# Shaping a minibinder against a BsuPI domain protein

Target sequence: MKYAFILILVFTVACTQTNRVPKEEDFVVTVKAVDESLKSNEGIEIVAGLVNKSKNNIKILHGSPLIHVQIYDEQNKPLISIFAIDQIGIYHNIQPDEFYNADIKSFNGGKRMIKVEKPGKYTLVATASFSIELSGKERKDFKVLSEPVEIIVE

Starting binder, 65 residues: MRATIYKKDGEYVADVELRKNGVMMHFAQRARTERALDRLIRQAARQAGVPYEVIDIDRGYRRKN

Modelled complex:
Amino acid sequence: MKYAFILILVFTVACTQTNRVPKEEDFVVTVKAVDESLKSNEGIEIVAGLVNKSKNNIKILHGSPLIHVQIYDEQNKPLISIFAIDQIGIYHNIQPDEFYNADIKSFNGGKRMIKVEKPGKYTLVATASFSIELSGKERKDFKVLSEPVEIIVE
Amino acid sequence: MRATIYKKDGEYVADVELRKNGVMMHFAQRARTERALDRLIRQAARQAGVPYEVIDIDRGYRRKN
Repeated sequence: MKYAFILILVFTVACTQTNRVPKEEDFVVTVKAVDESLKSNEGIEIVAGLVNKSKNNIKILHGSPLIHVQIYDEQNKPLISIFAIDQIGIYHNIQPDEFYNADIKSFNGGKRMIKVEKPGKYTLVATASFSIELSGKERKDFKVLSEPVEIIVE
Repeated sequence: MRATIYKKDGEYVADVELRKNGVMMHFAQRARTERALDRLIRQAARQAGVPYEVIDIDRGYRRKN
């Protein structure tokens, strides 16, 4: 019996997708402080990342950092605003529901840390900046913000 | 401002510590070459209003064992 091939040909490879162009609502950015008790002048670990909420793998292209975190005081004044411009050069296939945070590889100790000198109420907003290549040479740029997250520092 | 630079997986990565308005925050940069990473760190310093020459840069990948 030799026809055994394996005709695997079959296809349905199709996972087809017909590749709808992803939209900003296909993504969620989240940010939070890890510890429940936050104290002034002590390190505060922040976790932030990008989540693909669609049902499809999406290939993204981004630079470093992927995510910028802004912190605001009680009067909504931004306390630090650094946005180094970055080249786009890192590809990642972000799977459905994957929590993606490429930046942690760069942090000493593997954790994003902040510290504030004064007790008070602060707001965090994270922004992910990335692109998706479309057919041909076209590219769609994304800037996705998290909901604001309030933290209380004692 | 302080930057600590490591080599990881064939790339150069920086953990950059910035202090402003009573907050200290770390942010990440990485690049494939030292020169590219230096440019990113200098750009961050300019955005923060910090002269590059006063930035404390620790290049751990150059230390002797």

The target is an intracellular proteinase inhibitor BsuPI domain-containing protein from Paenibacillaceae. At the start, the binder's third strand paired with target M113 and K115 through backbone hydrogen bonds. Nearby binder side chains met a hydrophobic patch including target L79, I80, I82 and V116, while others reached target S106, F107 and N108. All structures and outcomes here were computed, with a predicted interface score judging each mutant in place of an experiment.

## 1. L18Y/V23Y

Binder L18 lay against target I80 and I82, and binder V23 against target I71, L79, I80 and V116. The mutant scored far below the starting design. The model could not place it reliably. Two bulky rings with polar tips may have overfilled the patch, though their effects cannot be separated.

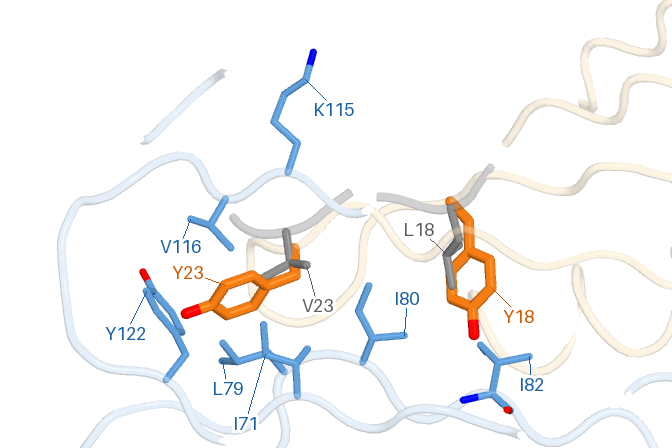
L18Y/V23Y overlaid on the starting pose near target I71, L79, I80 and I82, with old side chains gray, new ones orange and target residues blue. Here and below, any dashes link polar atoms that lie close in one sampled model; the text follows the consensus of the predictions, so the two can differ.

## 2. Q29K

Binder Q29 only grazed target S64 and A84. Lysine left the score about level, and the starting design stayed. K29 hydrogen-bonded to the target A84 backbone and formed a salt bridge with target D86, but such bonds may barely repay the cost of displacing water.

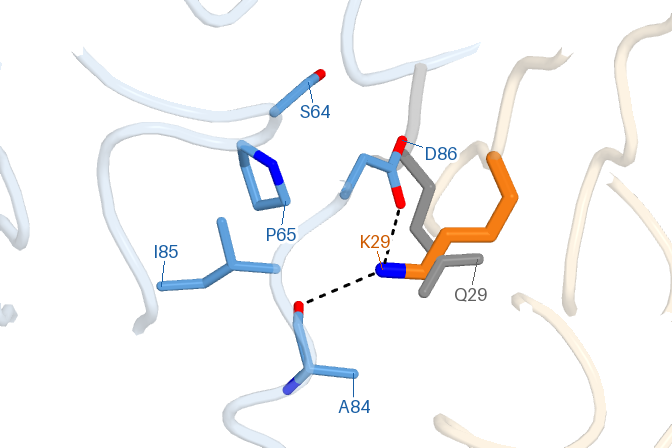
Q29K beside target S64, A84 and D86.

## 3. A14G

Binder A14, in the second strand, had no consistent target contact. The swap made no real difference and was not kept. Glycine also stayed clear of the target, so the methyl group seemed dispensable.

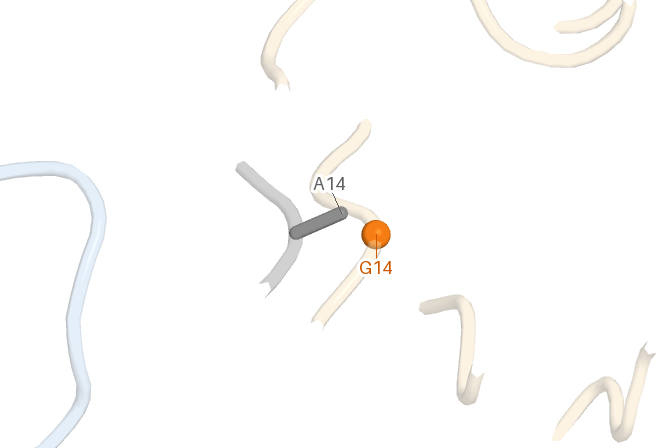
A14G, with no target residue near enough to draw.

## 4. V23P

Binder V23 began the third strand, nestled among target I71, L79, I80 and V116. With proline, the design was predicted to bind much more weakly. No trustworthy pose emerged. Proline restricts the backbone and lacks an amide hydrogen, so it probably distorted the start of the pairing strand.

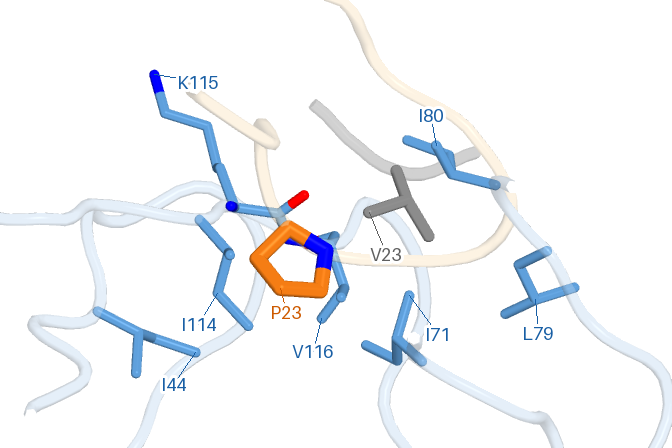
V23P overlaid on the starting pose near target I71, L79, I80 and V116.

## 5. V23I/L40Y

Binder V23 sat in the hydrophobic patch, and binder L40, on the helix, rested against target D86. This pair scored below the starting design. I23 no longer touched target I71, Y40 only brushed target I85 and D86, and binder M25 traded target I114 for I82. Either larger side chain could have disturbed the fit.

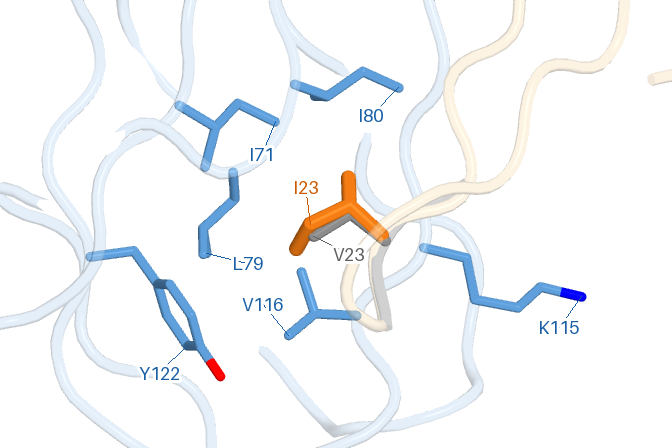
V23I among target I71, L79, I80 and V116.

## 6. G22A/F27M

Binder G22, in a loop, made a backbone hydrogen bond with target E117, while binder F27 leaned on target I82. Predicted binding weakened. A22 kept the bond, but the pose shifted, M27 met target F83 instead, and binder V23 lost target I71. Losing either the flexible glycine or the aromatic ring might explain this.

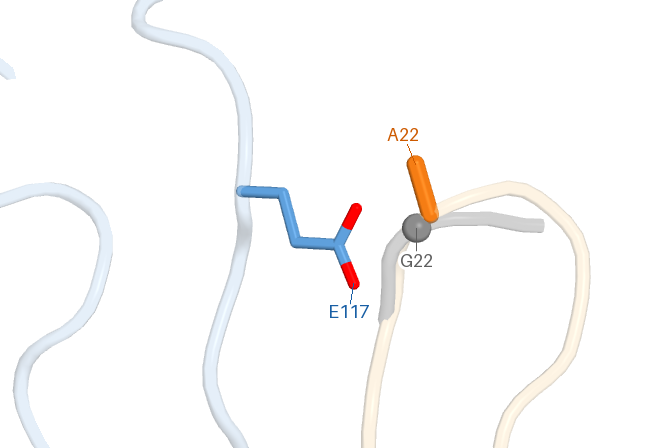
G22A next to target E117.

## 7. L18F/R32H

Binder L18 contacted target I80 and I82, whereas binder R32 had no lasting partner. The mutant fell below the starting design. F18 hardly reached target I82, H32 made no steady contact, and binder V23, M24 and M25 each lost packing. As with tyrosine, a ring at 18 may have fitted poorly, although neither was tested alone.

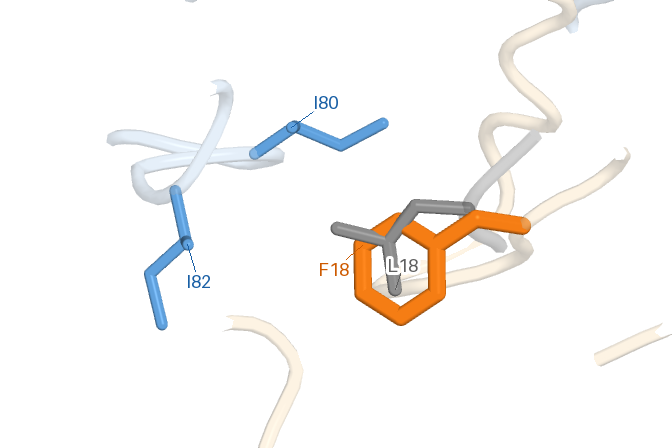
L18F beside target I80 and I82.

## 8. F27W/Q29L

Binder F27 touched target I82, and binder Q29 skimmed target S64 and A84. This mutant was predicted to bind more tightly and became the best design so far, carrying both swaps forward. W27 stayed on target I82, while L29 settled against target P65. Burying more nonpolar surface probably helped, but neither swap can be credited individually.

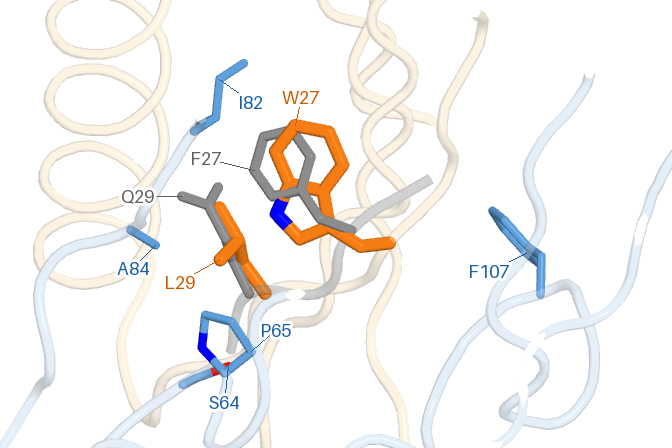
F27W/Q29L near target P65, I82 and A84.

## 9. A28P

Binder A28, in the third strand, lightly touched target S64, P65, K105 and S106. Proline scored below the best design so far. P28 packed against target P65, D103 and F107, but contacts rearranged elsewhere, with binder M25 leaving target I80. The new packing may not have compensated for a strained strand.

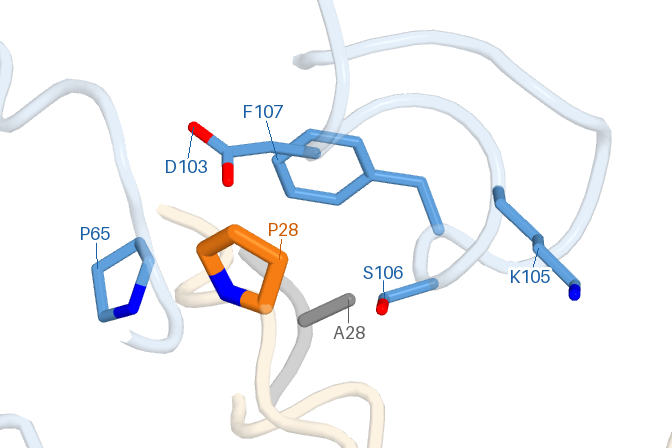
A28P near target P65, D103 and F107.

## 10. Y6F

Binder Y6, in the first strand, lay against target S106 and F107 and hydrogen-bonded to their backbone. Removing its hydroxyl scarcely moved the score, and tyrosine was retained. F6 kept only the packing with target F107, suggesting that those bonds contributed little.

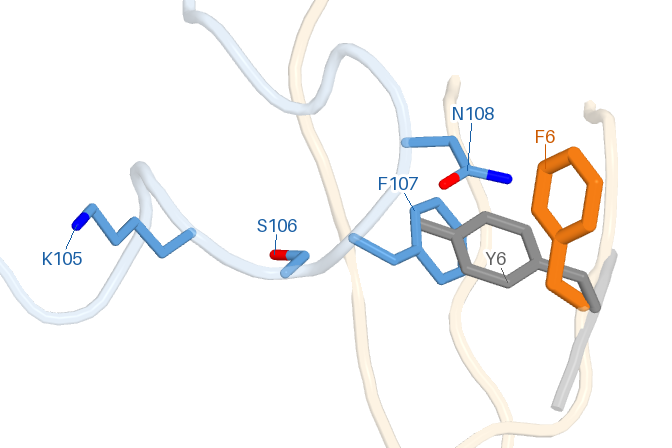
Y6F beside target S106 and F107.

## 11. A44T

Binder A44, on the helix, made no regular contact with the target. Threonine scored on a par with the best design so far and was not adopted. It just reached target I82, probably too lightly to matter.

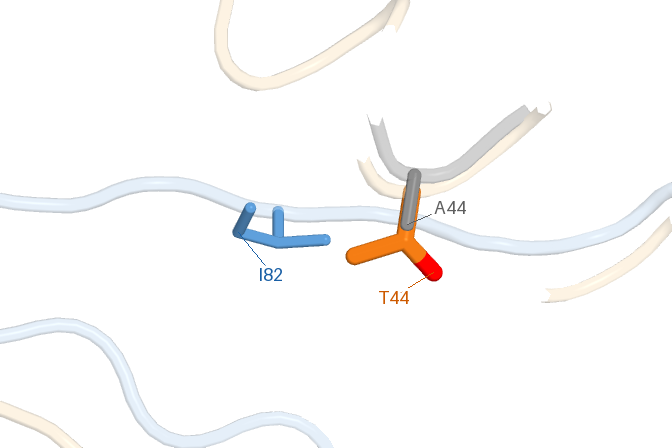
A44T near target I82.

## 12. G22H

Binder G22 met target E117 through its backbone alone. The histidine mutant was predicted to bind more weakly. H22 kept that bond, added another to E117 and packed against target E117 and K118, while binder Y6 lost its hold on parts of target S106 and F107. This loop may need a shape that glycine adopts easily, which would also fit the alanine mutant.

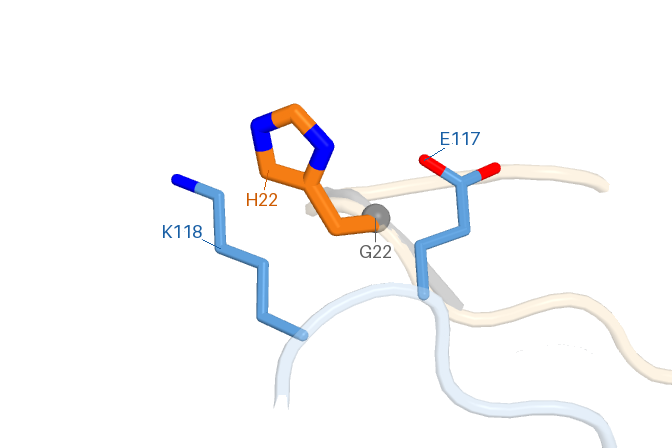
G22H beside target E117 and K118.

## 13. M24W

Binder M24 paired its backbone with target K115 and packed against the same residue. Tryptophan scored below the best design so far. Both interactions survived, so the contacts do not explain the drop.

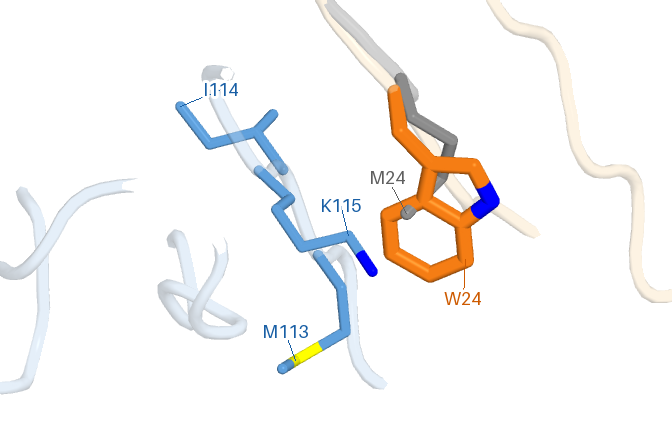
M24W alongside target M113, I114 and K115.

## 14. Y6F/R30M

Binder Y6 contacted target S106 and F107. Binder R30 made a backbone hydrogen bond to target S64 and lay against target K105, a like charge. The score was essentially unchanged, and neither swap was kept. F6 again touched target F107, and M30 preserved the S64 bond. Since Y6F alone was neutral, any relief from repulsion seemed small or offset by lost packing.

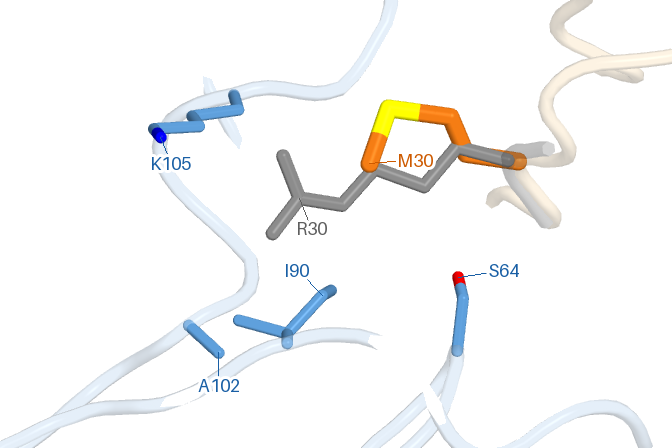
R30M near target S64 and K105.

## 15. D15E

Binder D15, in the second strand, made only glancing contact with target S106, F107 and N108. Glutamate scored above the best design so far and was carried forward. E15 packed against target F107 and N108 and hydrogen-bonded to the backbone of target N108 and G110. Binder K8 gained bonds to the target K105 and F107 backbone, while binder Y6 moved to target N108. The extra methylene probably brought the carboxylate within reach of the loop's amides.

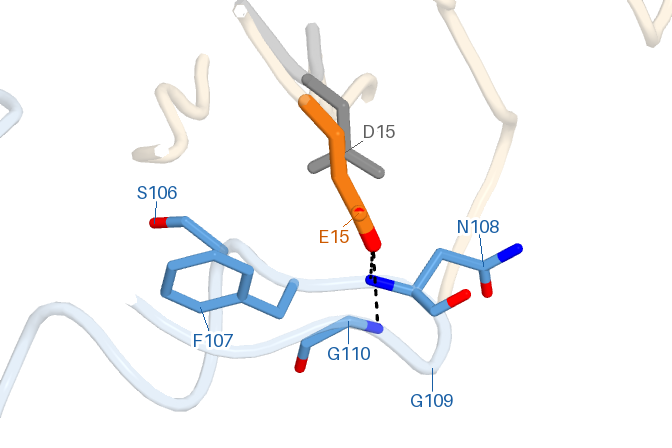
D15E beside target F107, N108 and G110.

## 16. A28E

Binder A28 now rested against target S106 and F107. Glutamate here scored far below the best design so far. E28 made only faint contacts, and binder K8, V13 and E15 each lost an interaction with target K105, S106 and N108, respectively. Together with the proline result, this suggests little room for anything larger than alanine, and burying a charge may have added to the cost.

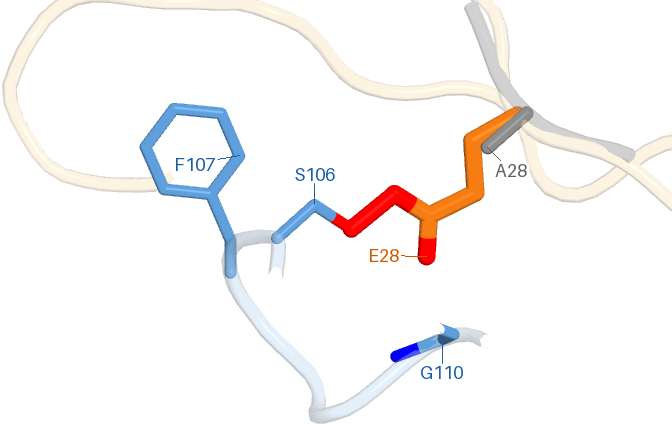
A28E near target S106, F107 and G110.

## The overall best design

Mutant 15, carrying D15E/F27W/Q29L, finished best. It scored far above the start, and its interface was modelled with confidence.

Final sequence: MRATIYKKDGEYVAEVELRKNGVMMHWALRARTERALDRLIRQAARQAGVPYEVIDIDRGYRRKN

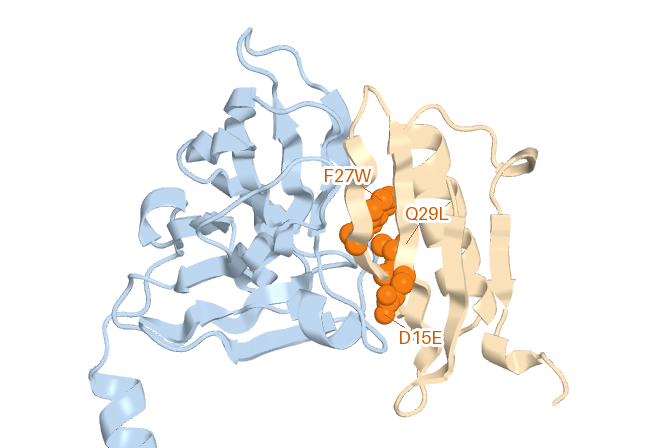
The final complex, with the target pale blue, the binder pale orange and the changed side chains as orange spheres.

## What this target wants from a binder

The predictions favor a strand whose backbone pairs with the target: binder M24 with target K115 and binder H26 with target M113, preceded by binder G22 with target E117. They favor keeping glycine at 22 and methionine over tryptophan at 24.

Medium-sized nonpolar side chains, binder L18, V23 and M25, cover the patch around target I80. Mutants that enlarged 18 or 23 scored lower, though always alongside another swap. Further along, the predictions favor binder W27 and L29 as a pair, against target I82 and P65. By target S106 to G110, they favor a small alanine at binder 28 and a glutamate at 15, long enough to reach the loop's backbone.

Avoid proline at binder 23 or 28, and glutamate at 28. The swaps tried at binder 6, 14, 30 and 44 made little difference. Added polar contacts were no guarantee of tighter predicted binding, as K29 and H22 showed.